A nanobody against the ribonuclease P protein

The starting design is a 112-residue nanobody (VHH) that sits with all three CDR loops against the ribonuclease P protein component from Eubacteriales. Every structure and binding outcome here is predicted, and none is measured. Numbering runs sequentially along each chain, without an antibody scheme.

Target sequence: MKYTVSLKLNKDFKRLYYRGKFKASPVLVTYILKCRGKQCRMGITVSKKIGKAVVRNRVRRIIKAAYREVEPQFHLAGYDVVFVARSKAVEKKSTDISREMKKQLGALLAKK

Starting design: EVQLVESGGGLVQAGGSLRLSCVASGITDDEIQLAWYRQPPGNERDWVATIVEDIEFEADSVKGRFTVSRDNAKNTLYLQMNSLEPEDTATYYCWDKQRNIWGQGTLVTVSS

This is the structural model for those sequences.
């Protein structure tokens, strides 16, 4: 079940980093920003310091898998969301990432 | 308490290079997102560059000429400025987004 489309444009990533809120841990950083649109747009950033292409592609896949599990548990319509992989993600499984992702999204969406 | 101290500013001729440093003092948790801003004489503070983890991005006006980086062991943020132009003349500030803390600034003057 997919309620999310891809965040594609470099300018949208830049805006999210500039204007958005974030939470972080040794494995993952989550950025969110409420936007005008009706859909959730999600992007994943995996830098070259994470490793070679094979390693980066694996990390991207486990973050995508984690997001598929976590997405239904939150009301993300109208948000831009970006996940930034950190070095400790390399040694993790998608279930480890989803546990952290759920914590970070819960904190970011909580009323203050 | 956390303080940010910029250094490395000065007078340089057009076409020249400078490297700015921003040293954070005080023990902190992770510094996820750091940035450089500048305030040209008589103008408002403008965004220059940001680093999120090891991912850098910069304003269009400095793209290809300025590079942001950091050394976490030294709690130091850097801005390498190449091919300087007179319009780069400004006071340069570093900013910790997580804590909303600014440094005192370092003046860069680029002469013709």
């Amino acid at each position: 079940m997919k309620y999310t489309v891809s965040l594609k444009l470099n300018k949208d990533f830049k805006r999210l980093y500039y204007r958005g809120k974030f939470k972080a841990s040794p494995v993952l950083v989550t950025y969110i920003l409420k936007c005008r649109g009706k859909q959730c747009r999600m992007g994943i950033t995996v830098s070259k310091k994470i490793g070679k292409a094979v390693v980066r592609n694996r990390v991207r896949r486990i973050i995508k898998a984690a997001y598929r599990e976590v997405e239904p548990q939150f009301h993300l319509a109208g948000y831009d969301v970006v996940f930034v992989a950190r070095s400790k993600a390399v040694e993790k499984k998608s279930t480890d990432i989803s546990r952290e992702m759920k914590k970070q999204l819960g904190a970011l969406l909580a009323k203050k | 308490e956390v303080q940010l101290v910029e250094s490395g500013g000065g007078l340089v001729q057009a076409g020249g290079s400078l490297r700015l440093s921003c040293v954070a003092s005080g023990i902190t948790d992770d510094e996820i997102q750091l940035a450089w801003y500048r305030q040209p004489p008589g103008n408002e503070r403008d965004w220059v560059a940001t680093i999120v983890e090891d991912i850098e991005f910069e304003a269009d006006s400095v793209k290809g000429r300025f590079t942001v980086s950091r050394d976490n062991a030294k709690n130091t943020l850097y801005l390498q400025m190449n091919s300087l132009e007179p319009e780069d003349t400004a006071t340069y500030y570093c900013w910790d987004k997580q804590r909303n803390i600014w440094g005192q600034g370092t003046l860069v003057t680029v002469s013709s």

CDR1 lies across the target's strand residues Phe22, Ala24, Val29 and Tyr31 and reaches its Arg86. CDR2 spans the target's helix, at Lys14 and Tyr17, and the stretch from Thr45 to Lys49. CDR3 meets the end of that helix and Phe22.

Trial 1 is I32T/E53V. The binder's Ile32 packs against the target's Phe22, Ala24, Val29 and Arg86, and its Glu53 forms a salt bridge with that arginine. Relative to the starting design, the pair is predicted to disfavor complex formation. Thr32 makes no lasting contact, while Val53 takes over the target's Phe22, Ala24 and Val29. Covering that hydrophobic patch from another position may not repay the lost charge pair and the hydrogen bonds lost elsewhere.

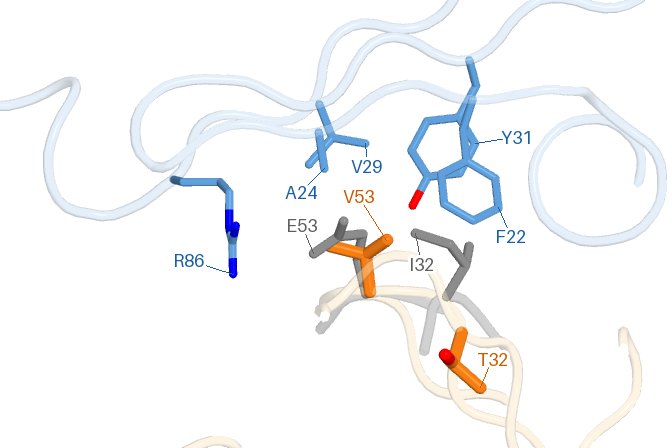
I32T/E53V near the target's Phe22, Val29 and Arg86, with the old binder laid onto the new pose, old side chains gray, new ones orange and target residues blue. Here and below, any dashes link polar atoms that lie close in one sampled model; the text goes by what most predictions agree on, which may be fewer bonds.

Trial 2 is E58T/K97H. The binder's Glu58 only grazes the target's Lys14, while its Lys97 hydrogen-bonds to the target backbone at Tyr17, Tyr18 and Gly20 and rests on Phe22. For this pair, predicted binding is lower. Thr58 gains a backbone hydrogen bond to Lys14, but His97 keeps only the bond to Gly20, and CDR1 loses some of its hold. A short ring probably cannot serve the end of a helix as lysine's flexible, charged tip does.

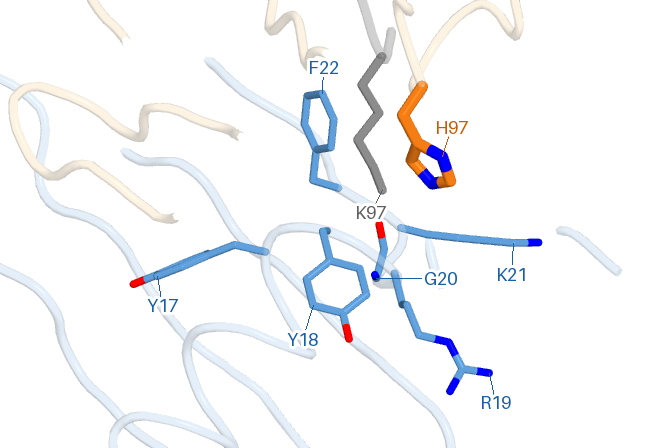
K97H beside target residues Tyr17 through Phe22.

Trial 3 is D30R/E53R, replacing two binder acids that both form salt bridges with the target's Arg86. The variant is expected to bind far more weakly than the starting design. No reliable pose emerges. Repulsion is the likely cause, since both new arginines would face a positive charge.

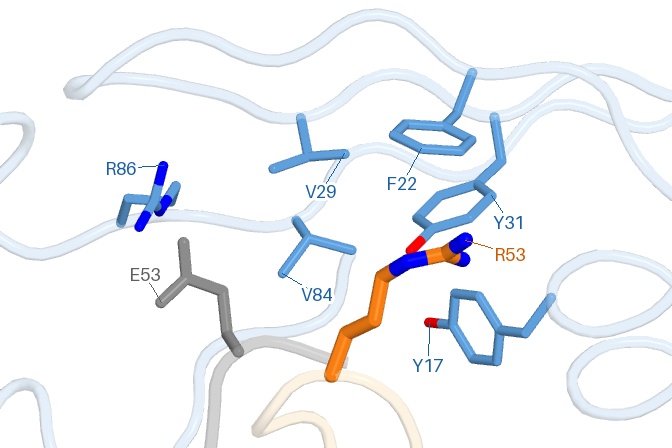
E53R with the target's Tyr31, Val84 and Arg86.

Trial 4 is D54A. The binder's Asp54 hydrogen-bonds to the target's Ser47 and lies against Lys49. In the prediction, this mutation strongly disfavors complex formation, and the binder cannot be placed with confidence. Alanine offers neither a hydrogen-bond acceptor nor a negative charge, and this polar, basic stretch may need both.

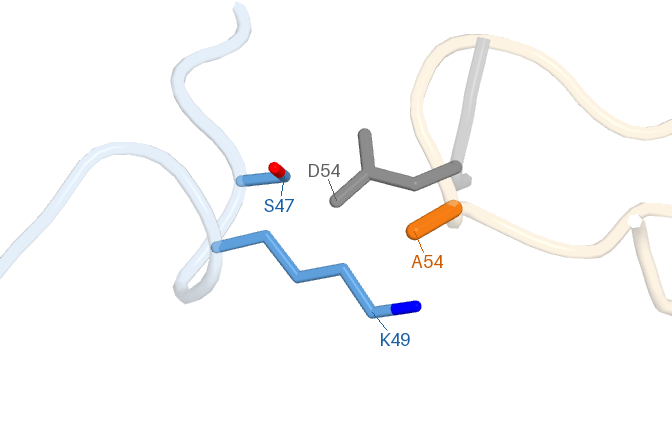
D54A beside the target's Ser47 and Lys49.

Trial 5 is Q33P/V52N. The binder's Gln33 hydrogen-bonds to the target's Tyr31 and the backbone of Tyr17 and touches Phe22, while its Val52 packs against both tyrosines. Computed binding is far lower, with no dependable pose. Proline cannot make glutamine's hydrogen bonds, and asparagine is a polar substitute among aromatic rings, so either could be responsible.

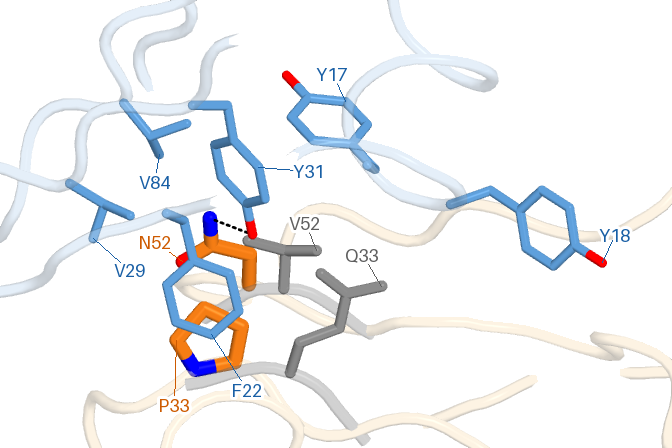
Q33P/V52N among the target's Tyr17, Phe22 and Tyr31.

Trial 6 is I55N. The binder's Ile55 packs against the target's Thr45 and Ser47. The variant is predicted to bind much more weakly than the starting design, and its placement is uncertain. Asparagine is similar in size, which suggests that this position needs a nonpolar surface.

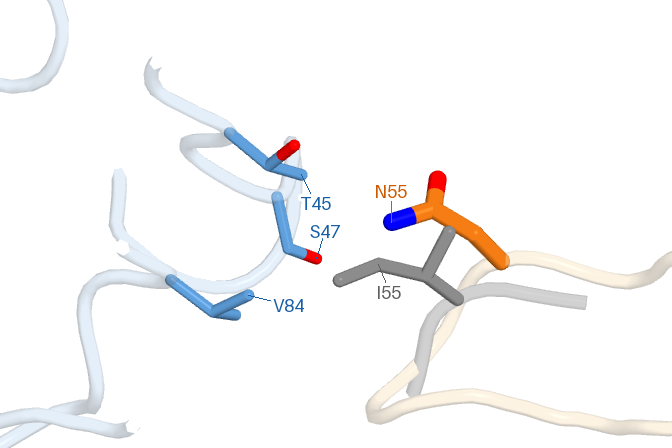
I55N near the target's Thr45, Ser47 and Val84.

Trial 7 is E31L/V52T. The binder's Glu31 has no lasting target contact, and its Val52 sits against the target's Tyr17 and Tyr31. The pair is predicted to favor complex formation, and it becomes the best design so far. Thr52 preserves the packing and adds a hydrogen bond to Tyr31, while the binder's Ile55 and Phe57 gain contact with the target's Tyr17 and Tyr18, respectively. Threonine plausibly fits because it adds a hydroxyl to valine's branched shape. Leu31 stays off the target, but an indirect contribution cannot be excluded.

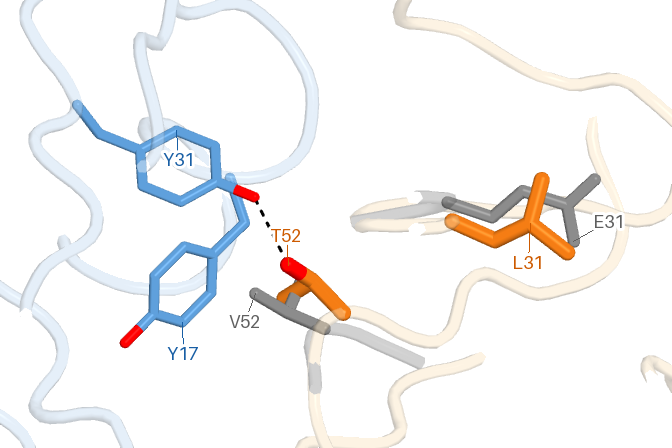
E31L/V52T, with the target's Tyr17 and Tyr31.

Trial 8 is T52S, made on that new design, where the binder's Thr52 packs against the target's Tyr17 and Tyr31 and hydrogen-bonds to the latter. Predicted binding is far lower. Ser52 keeps the hydrogen bond but loses the packing, and the binder's Glu53 and Lys97 let go of the target's Lys49 and Tyr17 backbone, respectively. Only a methyl group has been removed, so filling the space by the tyrosines appears to matter more than the hydroxyl.

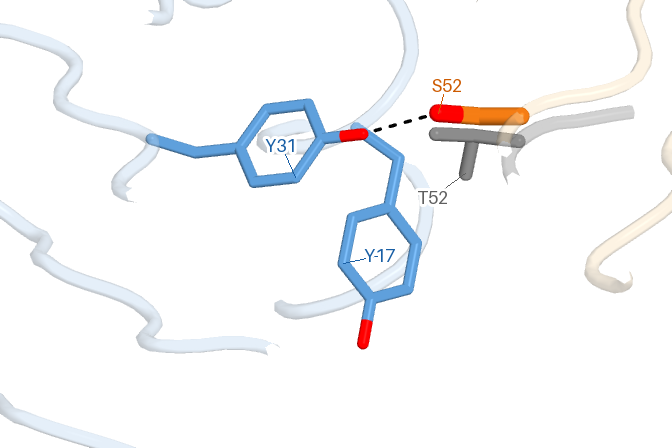
T52S beside the target's Tyr17 and Tyr31.

Trial 9 is I32V/I55P. The binder's Ile32 covers the target's Phe22, Ala24 and Val29, and its Ile55 now touches Tyr17 and Thr45. The variant is expected to bind more weakly than the best design so far. Val32 holds the same patch and also reaches Arg86, but Pro55 retains only Tyr17. Despite some new contacts nearby, the binder's Asp30 loses its salt bridge and Thr52 its hydrogen bond. Proline may distort CDR2, though the two mutations are not separated here.

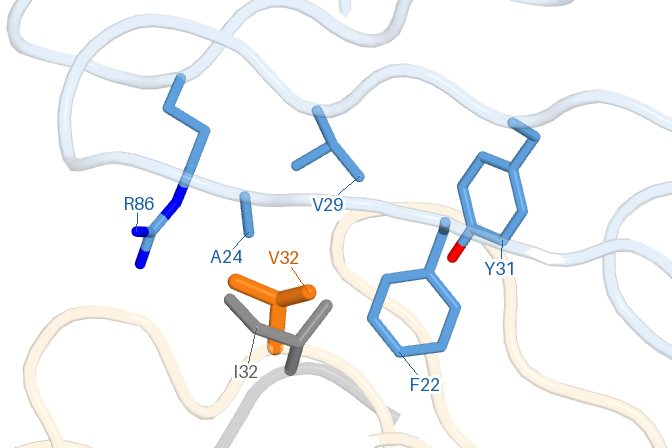
I32V against the target's Phe22, Ala24, Val29 and Arg86.

Trial 10 is D30W/E53Q. Both binder acids pair with the target's Arg86, and Glu53 also pairs with Lys49. Relative to the best design so far, the mutations are predicted to strongly disfavor complex formation, leaving no trustworthy pose. Removing the negative charge around Arg86 seems damaging even without reversing it, although tryptophan's bulk could also interfere.

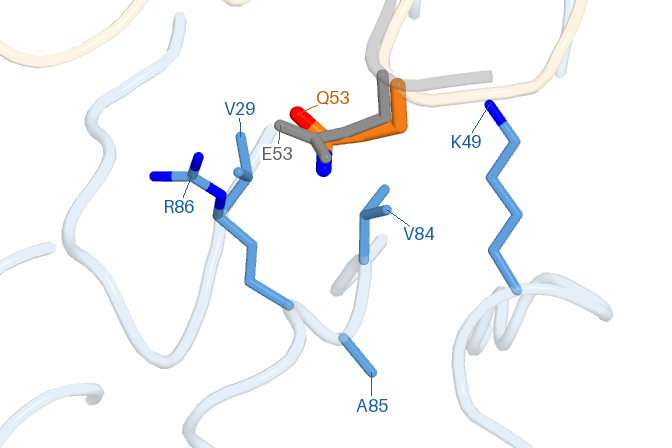
E53Q near the target's Lys49 and Arg86.

Trial 11 is R99Y, at a binder CDR3 position with no lasting target contact. Computed binding is higher, and this variant is carried forward as the best design so far. Tyr99 also stays off the target, and the binder's Phe57 and Lys97 each give up some contact with the helix, so the contacts do not explain the gain. One possibility is that shedding a positive charge helps against so basic a target.

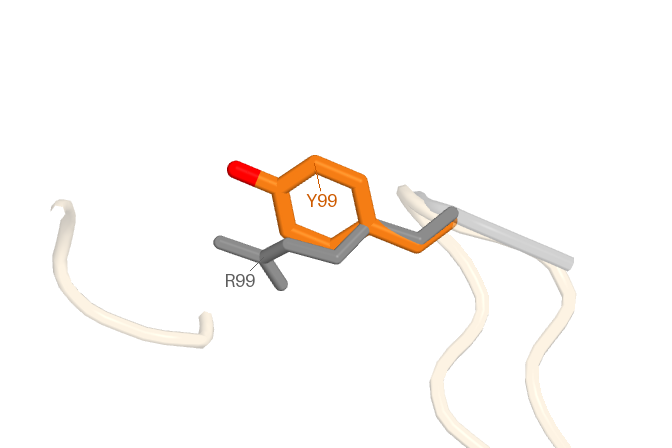
R99Y, with no target residue close enough to be drawn.

Trial 12 is K97F. The binder's Lys97 now hydrogen-bonds to the target backbone at Tyr18 and Gly20 and rests on Phe22. The variant is predicted to bind far more weakly than the best design so far, and no convincing pose is found. Phenylalanine's ring cannot donate hydrogen bonds, which fits the idea that the helix end needs a donor with lysine's reach.

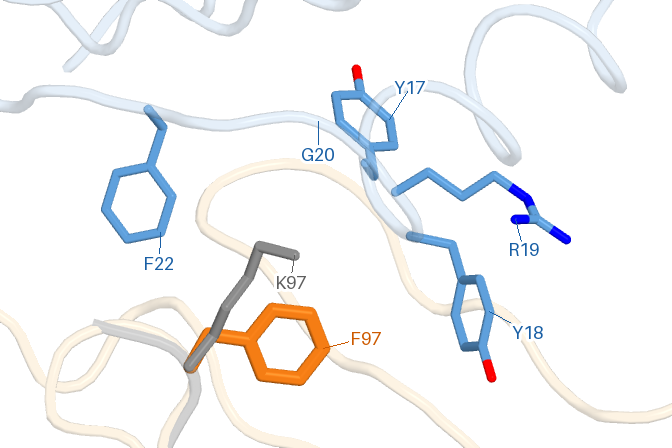
K97F laid onto the earlier design's pose, beside the target's Tyr18, Gly20 and Phe22.

Trial 13 is I32V/E58Y. The binder's Ile32 packs against the target's Phe22, Ala24 and Val29, while its Glu58 has no persistent contact. The pair is predicted to strongly disfavor complex formation. The shorter Val32 no longer reaches Ala24, and Tyr58 makes no lasting contact. So small a change at the interface does not account for the size of the drop.

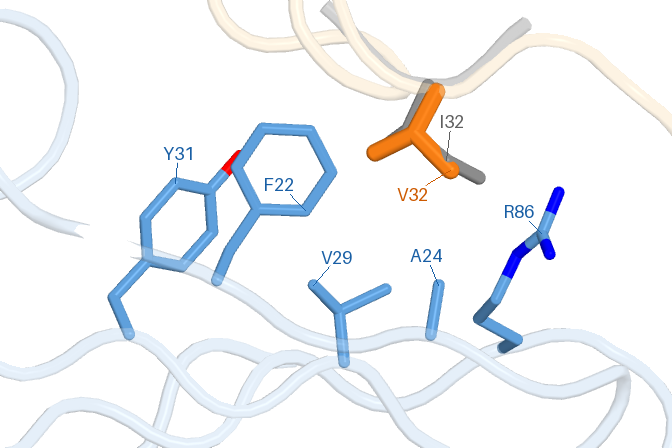
I32V with the target's Phe22, Ala24 and Val29.

Trial 14 is T52A/D54L. The binder's Thr52 touches the target's Tyr17 and hydrogen-bonds to Tyr31, and its Asp54 bonds to Ser47 and lies against Lys49. Predicted binding is much lower. Ala52 hardly reaches either tyrosine, and Leu54 touches Ser47 and Lys49 without the hydrogen bond. Both changes echo earlier single mutations, suggesting again that position 52 needs enough bulk and position 54 a polar group.

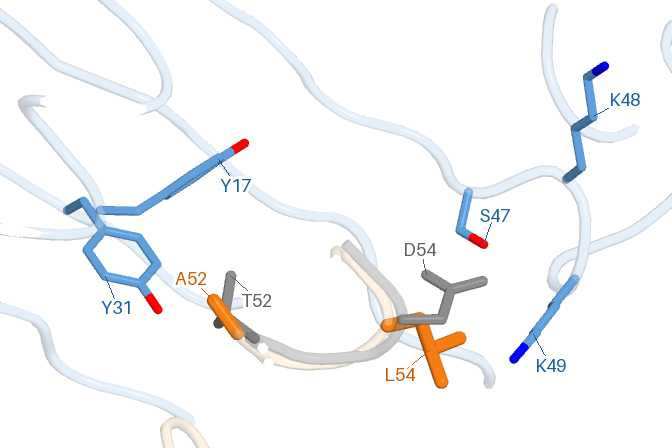
T52A/D54L near the target's Tyr17, Tyr31, Ser47 and Lys49.

Trial 15 is I32V/E56T. The binder's Ile32 sits on the target's Phe22, Ala24 and Val29, and its Glu56 has no stable contact. The variant is expected to bind more weakly than the best design so far. Val32 loses Ala24, Thr56 stays off the target, and the binder's Asp30 loses its salt bridge to Arg86. These losses might contribute, but they are an uncertain explanation.

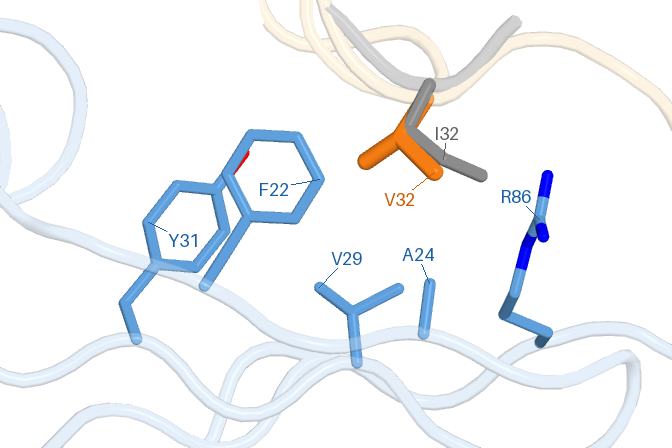
I32V near the target's Phe22, Ala24, Val29 and Arg86.

Trial 16 is I32V/E56T/E58Y, changing the same binder isoleucine on the target's hydrophobic patch along with both non-contacting glutamates. Together the mutations are predicted to favor complex formation, and they become the best design so far. Val32 touches Phe22 and Val29, while Thr56 and Tyr58 make no lasting contact. The binder's Asp54 leaves the target's Ser47 to pack against and hydrogen-bond with Tyr17. Its Asp30 trades the Arg86 salt bridge for a backbone hydrogen bond, and Thr52 loses its bond to Tyr31. Since both pairs tried earlier fared worse, the gain seems to depend on the combination, perhaps through a resettling of CDR2.

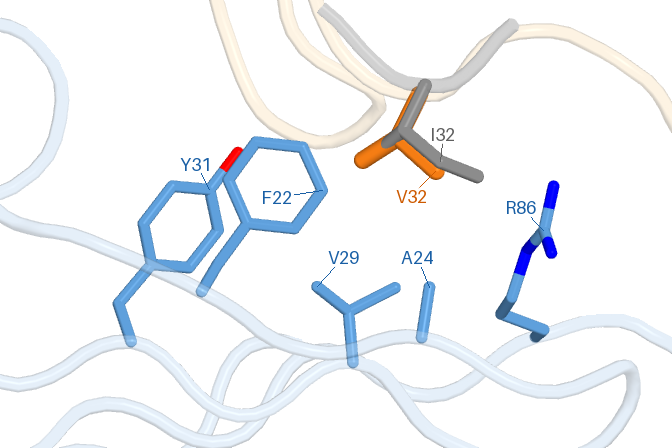
I32V beside the target's Phe22, Val29 and Tyr31.

Trial 17 is T52V/E53Q. The binder's Thr52 rests on the target's Tyr17, and its Glu53 forms a salt bridge with Arg86. Computed binding is far lower. Val52 packs against both Tyr17 and Tyr31, but Gln53 only brushes Val84, Ala85 and Arg86, and the binder's Asp54 slips from Tyr17 and Thr45 toward Lys49. Valine was tolerated in the starting design, so the lost charge is the likelier cause, though it is not isolated.

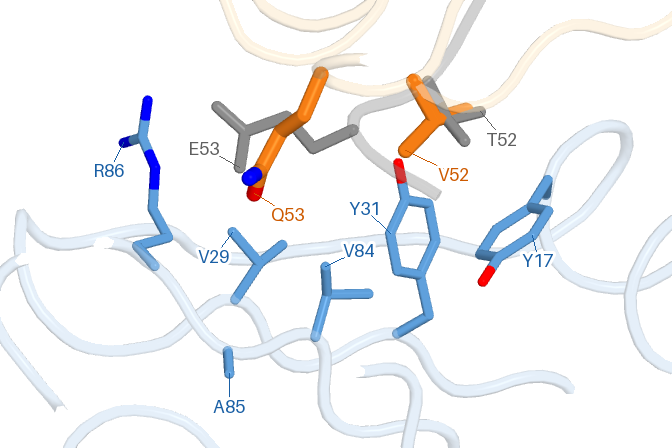
T52V/E53Q near the target's Tyr17, Tyr31 and Arg86.

The best design overall comes from trial 16 and carries E31L/I32V/V52T/E56T/E58Y/R99Y. It is predicted to bind far better than the start, with a confidently modelled interface.

Final design: EVQLVESGGGLVQAGGSLRLSCVASGITDDLVQLAWYRQPPGNERDWVATITEDITFYADSVKGRFTVSRDNAKNTLYLQMNSLEPEDTATYYCWDKQYNIWGQGTLVTVSS

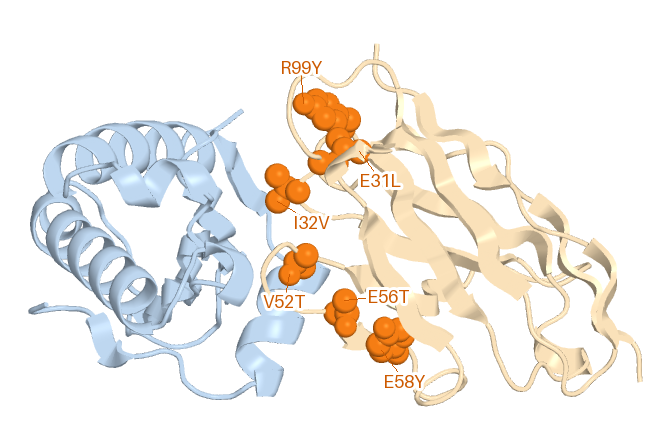
The final complex, with the target pale blue, the binder pale orange and side chains that differ from the start shown as orange spheres.

The predictions favor a binder that covers the target's aromatic residues and places polar groups around them. Binder position 32 suits a branched hydrophobic side chain on the target's Phe22 and Val29, with valine favored only alongside Thr56 and Tyr58. Position 52 suits threonine or valine against Tyr17. The binder's Ile55 and Phe57, joined by framework Trp47, supply nonpolar cover for the target helix at Lys14, Tyr17 and Tyr18.

Among the polar contacts, the predictions favor keeping the binder's Glu53 opposite the target's Arg86, Asp54 as a hydrogen-bond acceptor, Gln33 bridging Tyr17 and Tyr31, and Lys97 at the end of the helix. The evidence is most direct for Asp54 and Lys97, since Gln33 and Glu53 change only alongside other mutations. The predictions disfavor removing or reversing the charge facing Arg86, shrinking position 52, making position 54 nonpolar, putting asparagine or proline at 55, and placing a ring at 97. Positions that do not touch the target still affect predicted binding, and mutations there are best judged in combination.